# Side-chain changes in a minibinder against a rhodanese-like protein

The surface this binder covers is built from helices and loops, with aromatic side chains lying among charged ones, many of them basic. It belongs to a rhodanese-like domain-containing protein from Bacteroidota, and the sequence shown may be just one domain of that protein.

Target sequence: MYWNLNKLVYLLFLSLAPITLGAQKSINKALERYNRNSAPYISTAQASTQTQALYLDARELEEYKVSHLANAEYIGYKNFNLDAFKQKYSNKTTPIIVYCSIGVRSENIATKLLKAGYTDVQNLYGGIFKWLNEDRPIYDQHGNLTEKIHPYSKHWGKLLTNGTKVYH

Starting minibinder, 87 residues: MSESDILYEQLEKVLEENGENLLEKYEEFAEKAKKTGDKEMFYDVHDGFMDKLMDNEKYEEALEVAKENEDSDDFPMYLGYIYKKLN

Co-folded model of the target and the binder:
Amino acid sequence: MYWNLNKLVYLLFLSLAPITLGAQKSINKALERYNRNSAPYISTAQASTQTQALYLDARELEEYKVSHLANAEYIGYKNFNLDAFKQKYSNKTTPIIVYCSIGVRSENIATKLLKAGYTDVQNLYGGIFKWLNEDRPIYDQHGNLTEKIHPYSKHWGKLLTNGTKVYH
Amino acid sequence: MSESDILYEQLEKVLEENGENLLEKYEEFAEKAKKTGDKEMFYDVHDGFMDKLMDNEKYEEALEVAKENEDSDDFPMYLGYIYKKLN
């Protein structure tokens, strides 16, 4: 009985490893395919140690409301207002990390910030999807830890290997 | 099981197949998705076939499909890659 259970746990671990690697490979493929490399990346590991950076959520509001990175500020993608941002954050040297689902939308926002004269702007490689796939914490709009994640769509949501996919 | 659920299952099966006749298959699923009135289903059909077309290096067909959803937030992303590949 225990011998068979240990084998089952080992087999489950092996089958999970290919699934996680496949999702990471697909995120890497999407970023390589669609990004222009107009903004520098920061890894999730490096970002997780950057407690002083201004985290900017470049998704839509309904995605942010479901969950977001700790203390992230919602700035939006379609409704991003650069002039309002410049008025609120006049210090152009503030360390900024921009993220979205995987890093495509956030590259565009990070590029706009760099062109506007912000000197320390990085794009989170793999976004909140990679962050959550690595079992890193995400928070709801009340500041509570959550497993809920908005997947953007069923198609793009296939890049998530963790969490509970919700749209509201 | 709803009509949308059945169509999603059929879509997943087609996207797992080889890359033959992708434009014809896209047009069939896109028309079915439009008839449901489910706009999110149309986006999922569109994005699924865009990935499949690009994985199969069918960039001229991918351009045709991308242009059917010019209002999408993803359209500039797709267009930029396709033109890069077509020169």

All structures and effects described here come from computation, and none has been measured in the laboratory.

At the start, the binder uses mainly helices 3 and 5 to cover the target's Arg33 and Tyr34 and its stretch from Tyr152 to Trp156. Each candidate is made from, and compared with, the best design so far, called the baseline. All changes are in the binder.

## Y8R and E12L

What happens when helix 1 receives Y8R and E12L together?

The modelled interface deteriorates, and the starting design remains the baseline. The binder's Tyr8 rests against the target's Lys154, whereas arginine puts a positive charge beside that lysine. Leu12 cannot keep the salt bridge from Glu12 to the target's Lys158, and the binder's Asp44 also loses its hold on the target backbone. Repulsion and the missing charge pair are both plausible causes, but their effects cannot be separated.

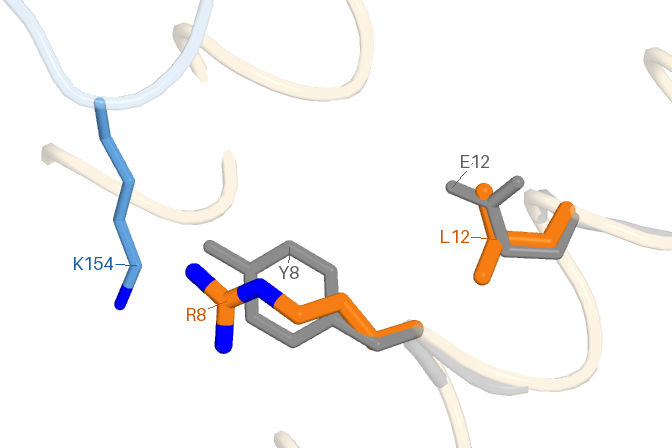
Y8R and E12L near the target's Lys154, with the old binder laid onto the new pose; old side chains are gray, new ones orange and target residues blue. Throughout, dashed lines are the polar contacts of just the one model drawn; the text goes by what most predictions agree on, which may be fewer bonds.

## D44E and Y81P

How does the design fare with D44E in helix 3 and Y81P in helix 5?

It is a poorer predicted binder, so neither change is kept. Glu44 still hydrogen-bonds to the backbone of the target's Lys154 and His155. Pro81 touches the target's Tyr34 but lacks the old tyrosine's contact with Arg33, and the whole binder shifts. Proline tends to disturb helices and glutamate lengthens the side chain, so either could contribute.

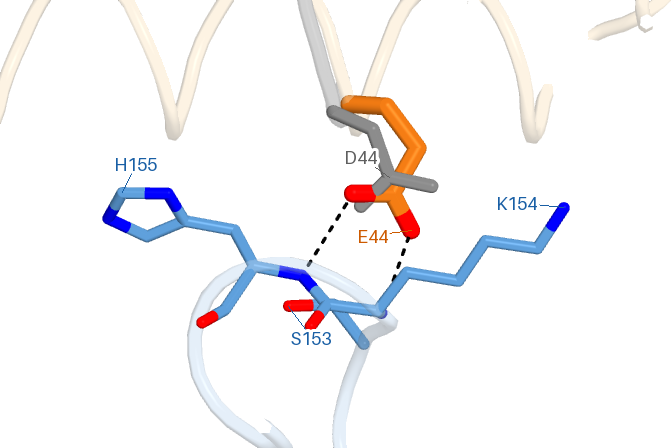
D44E with the target's Ser153, Lys154 and His155.

## E40I

What is the effect of E40I, which trades an acid in helix 3 for a branched hydrocarbon?

The result is a predicted gain, and E40I enters the baseline. Glu40 has no lasting partner on the target, while isoleucine settles against the target's Ser153 and Tyr167. Nearby, the binder's Asp44 acquires a hydrogen bond to that serine. A nonpolar group beside the tyrosine ring probably extends the interface in a useful way.

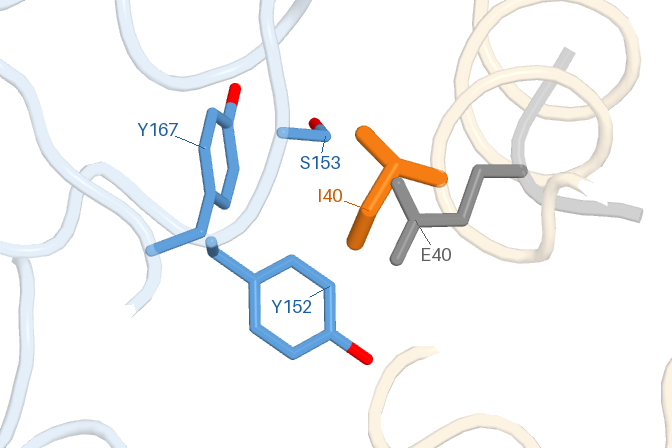
E40I with the target's Tyr152, Ser153 and Tyr167.

## D44F

What follows when D44F places an aromatic ring in helix 3?

A large predicted loss follows, and Asp44 stays. In the baseline, this aspartate hydrogen-bonds to the target's Ser153 and to the backbone of Lys154 and His155. The candidate cannot be placed reliably on the target, so its contacts are unknown. Phenylalanine's side chain cannot make those bonds and may also be too bulky.

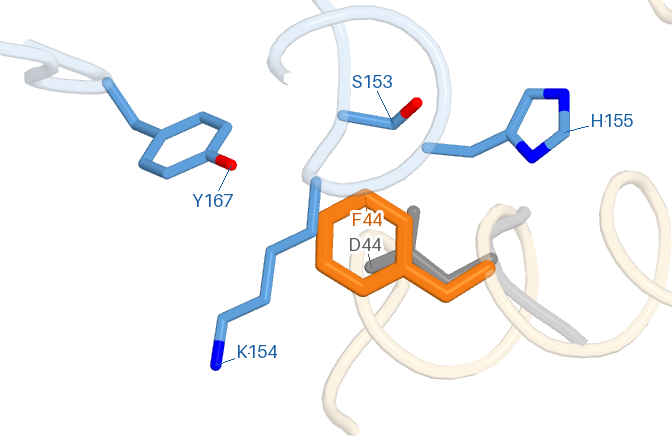
D44F laid onto the earlier design's pose, with the target's Ser153, Lys154, His155 and Tyr167.

## D71E

How does the interface respond to D71E in a binder loop?

The predicted effect is neutral, and the change is not adopted. Either residue hydrogen-bonds to the target's Lys78 through its own backbone, which probably explains why side-chain length matters little.

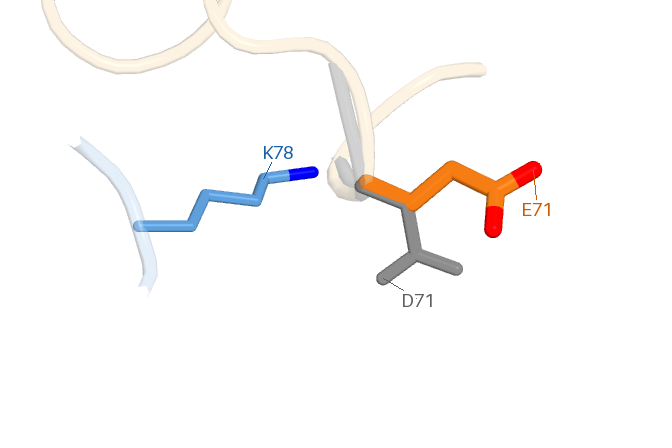
D71E with the target's Lys78.

## Y43R

What does Y43R, an exchange of tyrosine for arginine in helix 3, do?

The modelled interface improves greatly, and the baseline now carries E40I and Y43R. Tyr43 only grazes the target's Ser153. Arginine forms a salt bridge with the target's Glu60, hydrogen-bonds to the backbone of Tyr152, and lies along Tyr152 and Ser153. Its long stem and positive, hydrogen-donating tip seem well matched to a site offering both an acid and a backbone carbonyl. The gain comes despite losses elsewhere, including the salt bridge from the binder's Asp73 to the target's Lys78.

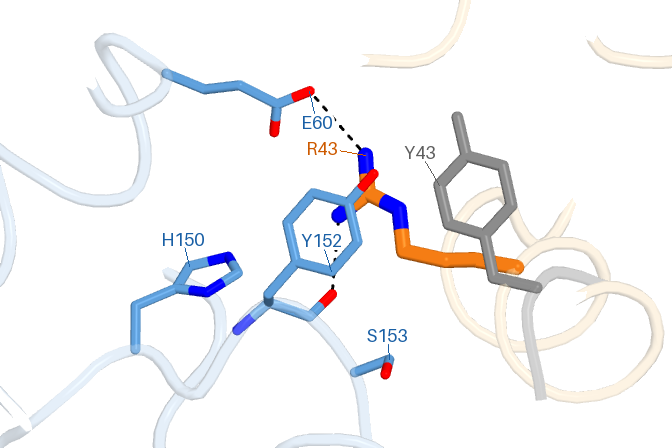
Y43R with the target's Glu60, His150, Tyr152 and Ser153.

## D44E

What happens when D44E is made alone?

It is computed to be strongly unfavorable and is discarded. Glutamate still touches the target's Ser153 and Lys154 and bonds to the backbone of Lys154 and His155, but the hydrogen bond to Ser153 disappears. Since the charge is unchanged, the site appears to need aspartate's shorter reach, although the modest difference in contacts may not explain the whole loss.

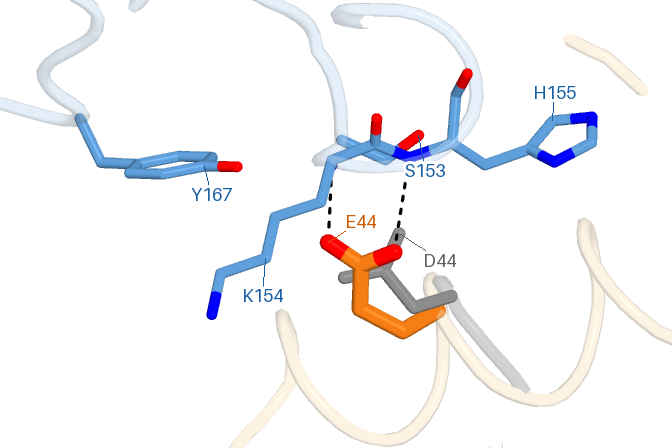
D44E with the target's Ser153, Lys154, His155 and Tyr167.

## R43L and D51K

How do R43L and D51K, both in helix 3, affect the design?

The candidate is a far poorer predicted binder, and the baseline stands. No dependable model of its complex emerges. Leucine cannot reproduce Arg43's salt bridge to the target's Glu60. Lysine replaces an aspartate that hydrogen-bonds to the target's His155, and would bring positive charge near the target's Arg33. Either change could be damaging, and their shares are unknown.

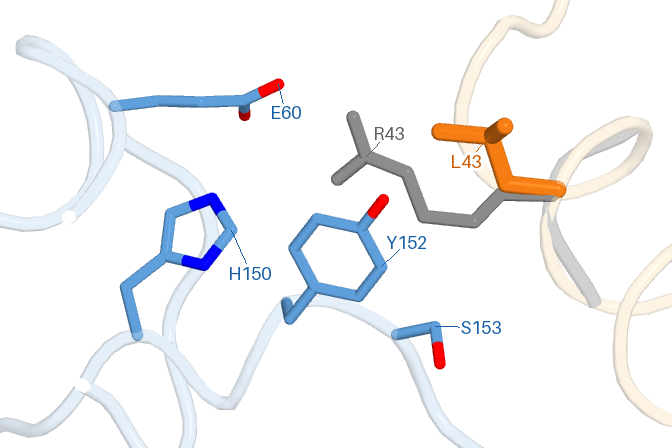
R43L laid onto the earlier design's pose, with the target's Glu60, His150, Tyr152 and Ser153.

## M54I and M77A

What comes of replacing two methionines through M54I and M77A?

The modelled interface is about as good as before, and the baseline keeps its methionines. Ile54 retains contact with the target's Tyr34 and adds Arg33. Ala77 also touches Tyr34 but falls short of the target's Val104 and Trp156, which Met77 reaches. The changes may offset each other, or both may matter little.

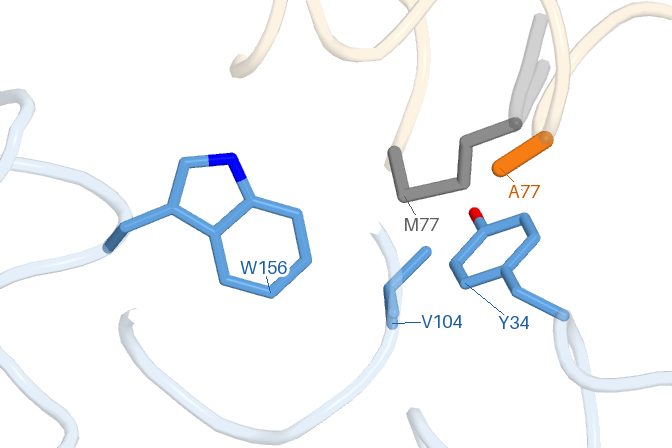
M77A with the target's Tyr34, Val104 and Trp156.

## I40M

How does I40M, with its longer, unbranched side chain, compare with the baseline?

The predicted effect is negative, so Ile40 remains. In the baseline, isoleucine leans on the target's Tyr167, while methionine reaches Tyr152 and Ser153 as well. These wider contacts do not explain the loss. One possibility is that a compact, less flexible side chain fits this spot better.

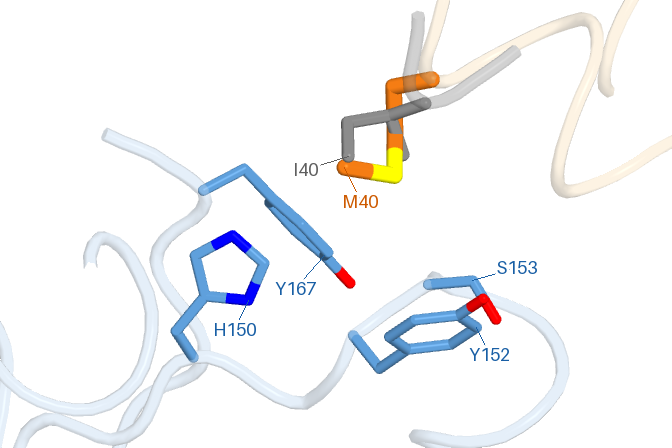
I40M with the target's His150, Tyr152, Ser153 and Tyr167.

## D55G and D73Y

What results from pairing D55G in helix 3 with D73Y in a loop?

The pair brings a predicted loss and is dropped. Gly55 gives up the salt bridge to the target's Arg33. Tyr73 stays against the target's Tyr77, Arg105 and Tyr152 and removes a negative charge near Glu60 and Glu63, but forfeits the salt bridge to Arg105. The lost charge pairs may outweigh that relief, and glycine may loosen the helix. Neither change can be blamed individually.

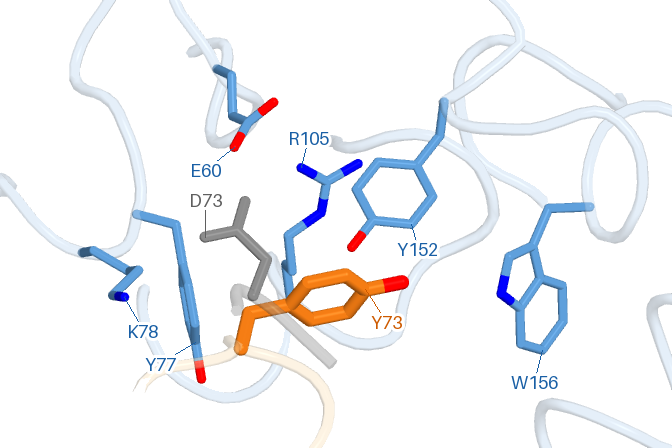
D73Y with the target's Glu60, Tyr77, Lys78, Arg105, Tyr152 and Trp156.

## K84D

What does the charge reversal K84D do in helix 5?

It produces no clear predicted gain or loss and is not carried forward. Lys84 merely brushes the target's Arg33, whereas aspartate forms a salt bridge with the target's Arg36. The backbone of the binder's Gly80 also bonds to Arg36. Such polar contacts may only just repay the cost of displacing water.

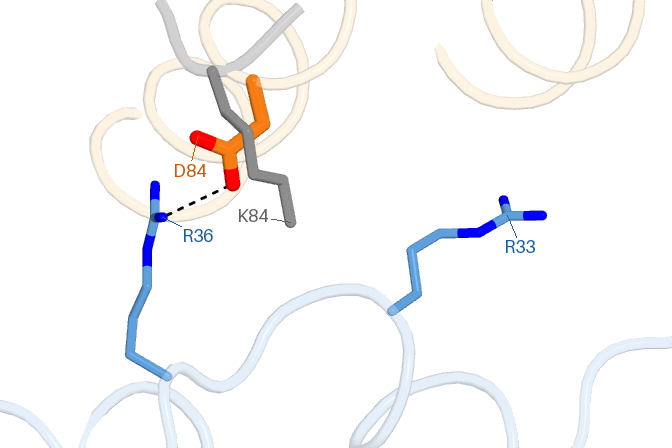
K84D with the target's Arg33 and Arg36.

## R43T

How does the design respond when R43T puts a small polar residue in helix 3?

The modelled interface deteriorates, and Arg43 is retained. Threonine hardly reaches the target's Tyr152 and Ser153, and both the salt bridge to Glu60 and the backbone hydrogen bond vanish. Polar contacts gained elsewhere do not make up the difference. Together with the tyrosine comparison, this suggests that position 43 benefits from length combined with positive charge.

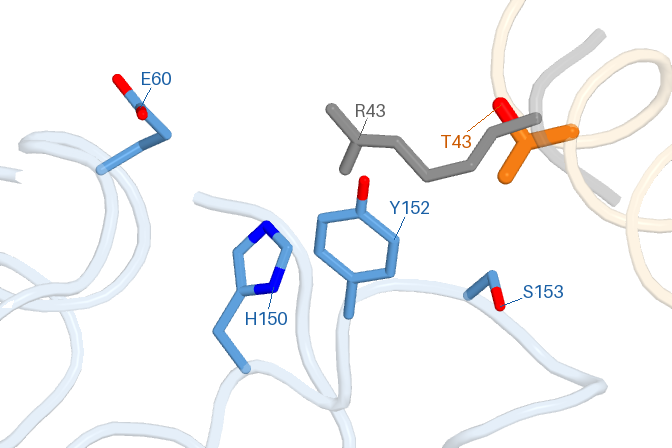
R43T with the target's Glu60, His150, Tyr152 and Ser153.

## M54F

What is the effect of the aromatic substitution M54F?

It is computed to be roughly neutral, leaving Met54 in place. Both side chains rest on the target's Tyr34, so the position seems to accept different hydrophobic shapes.

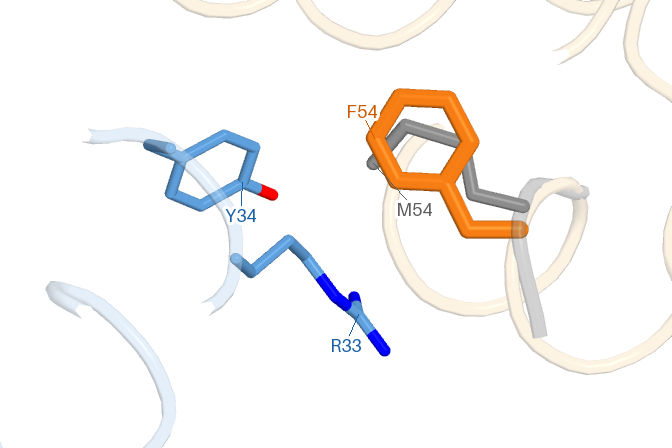
M54F with the target's Arg33 and Tyr34, the old binder laid onto the new pose.

## D73E

What happens when D73E lengthens an acidic loop residue?

Predicted binding is essentially unchanged, and Asp73 stays. Glutamate keeps the salt bridge to the target's Arg105 and adds packing against Glu60 and Lys78. It also remains near the negative charges of the target's Glu60 and Glu63, so the balance of attraction and repulsion is probably similar.

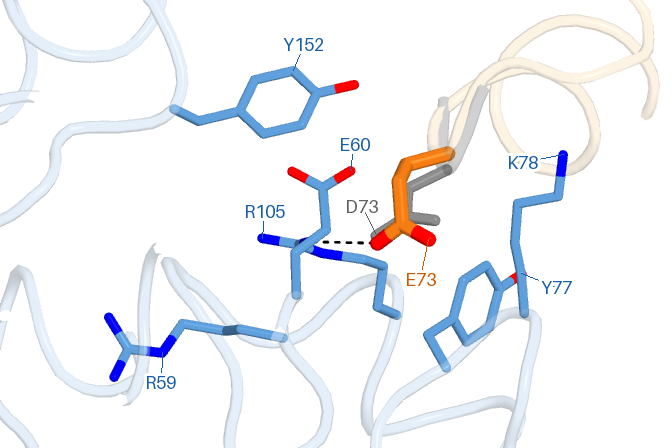
D73E with the target's Arg59, Glu60, Tyr77, Lys78, Arg105 and Tyr152.

## D51E and Y78F

How does a candidate with D51E in helix 3 and Y78F in helix 5 fare?

It is a better predicted binder, and both changes join the baseline. Glu51 keeps aspartate's hydrogen bond to the target's His155 and adds a salt bridge to Arg33, a hydrogen bond to Tyr34 and contact with Trp156. Phe78 meets the target's Tyr34 and Trp156, where tyrosine meets only Tyr34. The binder's Asp47 no longer rests on the target's His155. A longer acid and a less polar ring both plausibly suit this patch, but neither is tested alone.

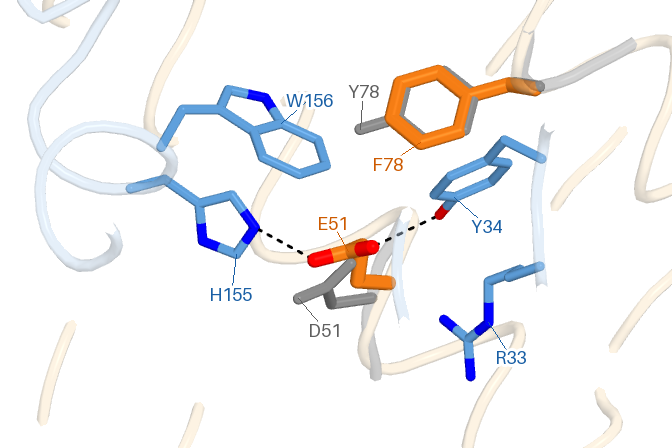
D51E and Y78F with the target's Arg33, Tyr34, His155 and Trp156.

## The resulting design

The best design overall carries E40I, Y43R, D51E and Y78F. It shows a large predicted gain over the start, and its interface is modelled with confidence.

Final sequence: MSESDILYEQLEKVLEENGENLLEKYEEFAEKAKKTGDKIMFRDVHDGFMEKLMDNEKYEEALEVAKENEDSDDFPMFLGYIYKKLN

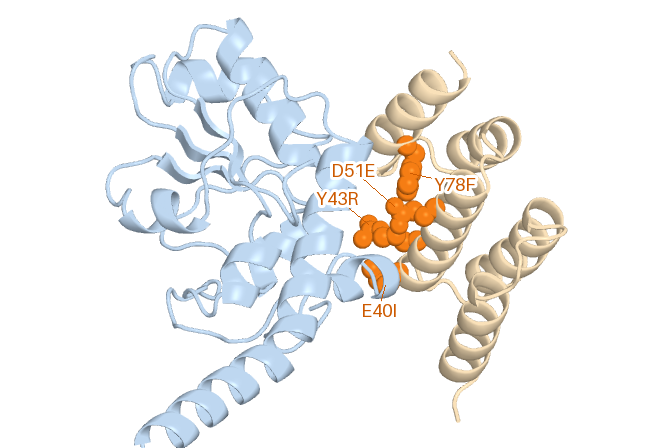
The whole final complex, with the target pale blue, the binder pale orange and side chains that differ from the start as orange spheres.

## What this target wants from a binder

The predictions favor a closely fitted helix 3. At binder position 44 they favor aspartate, bonded to the target's Ser153 and the backbone of Lys154 and His155. At position 43 they favor arginine, which links the target's Glu60 and Tyr152 backbone. At position 40, beside the target's Tyr167, isoleucine does better than glutamate or methionine.

Around the target's Arg33, Tyr34, His155 and Trp156, the models favor acids alongside nonpolar packing, with the binder's Glu51 and Phe78 supported as a pair. The binder's Met54, Met77 and Tyr81 also cover Tyr34, while its Asp55 and Asp73 pair with the target's Arg33 and Arg105. There appears to be latitude for other hydrophobic residues at binder position 54, either acid at 71 and 73, and either charge at 84.

The predictions argue most directly against enlarging the binder's Asp44, even to glutamate, or replacing its Arg43 with an uncharged residue. Paired changes suggest, less firmly, avoiding positive charge near the target's Lys154 or Arg33, proline or glycine in the contacting helices, and removal of acids that pair with basic target residues.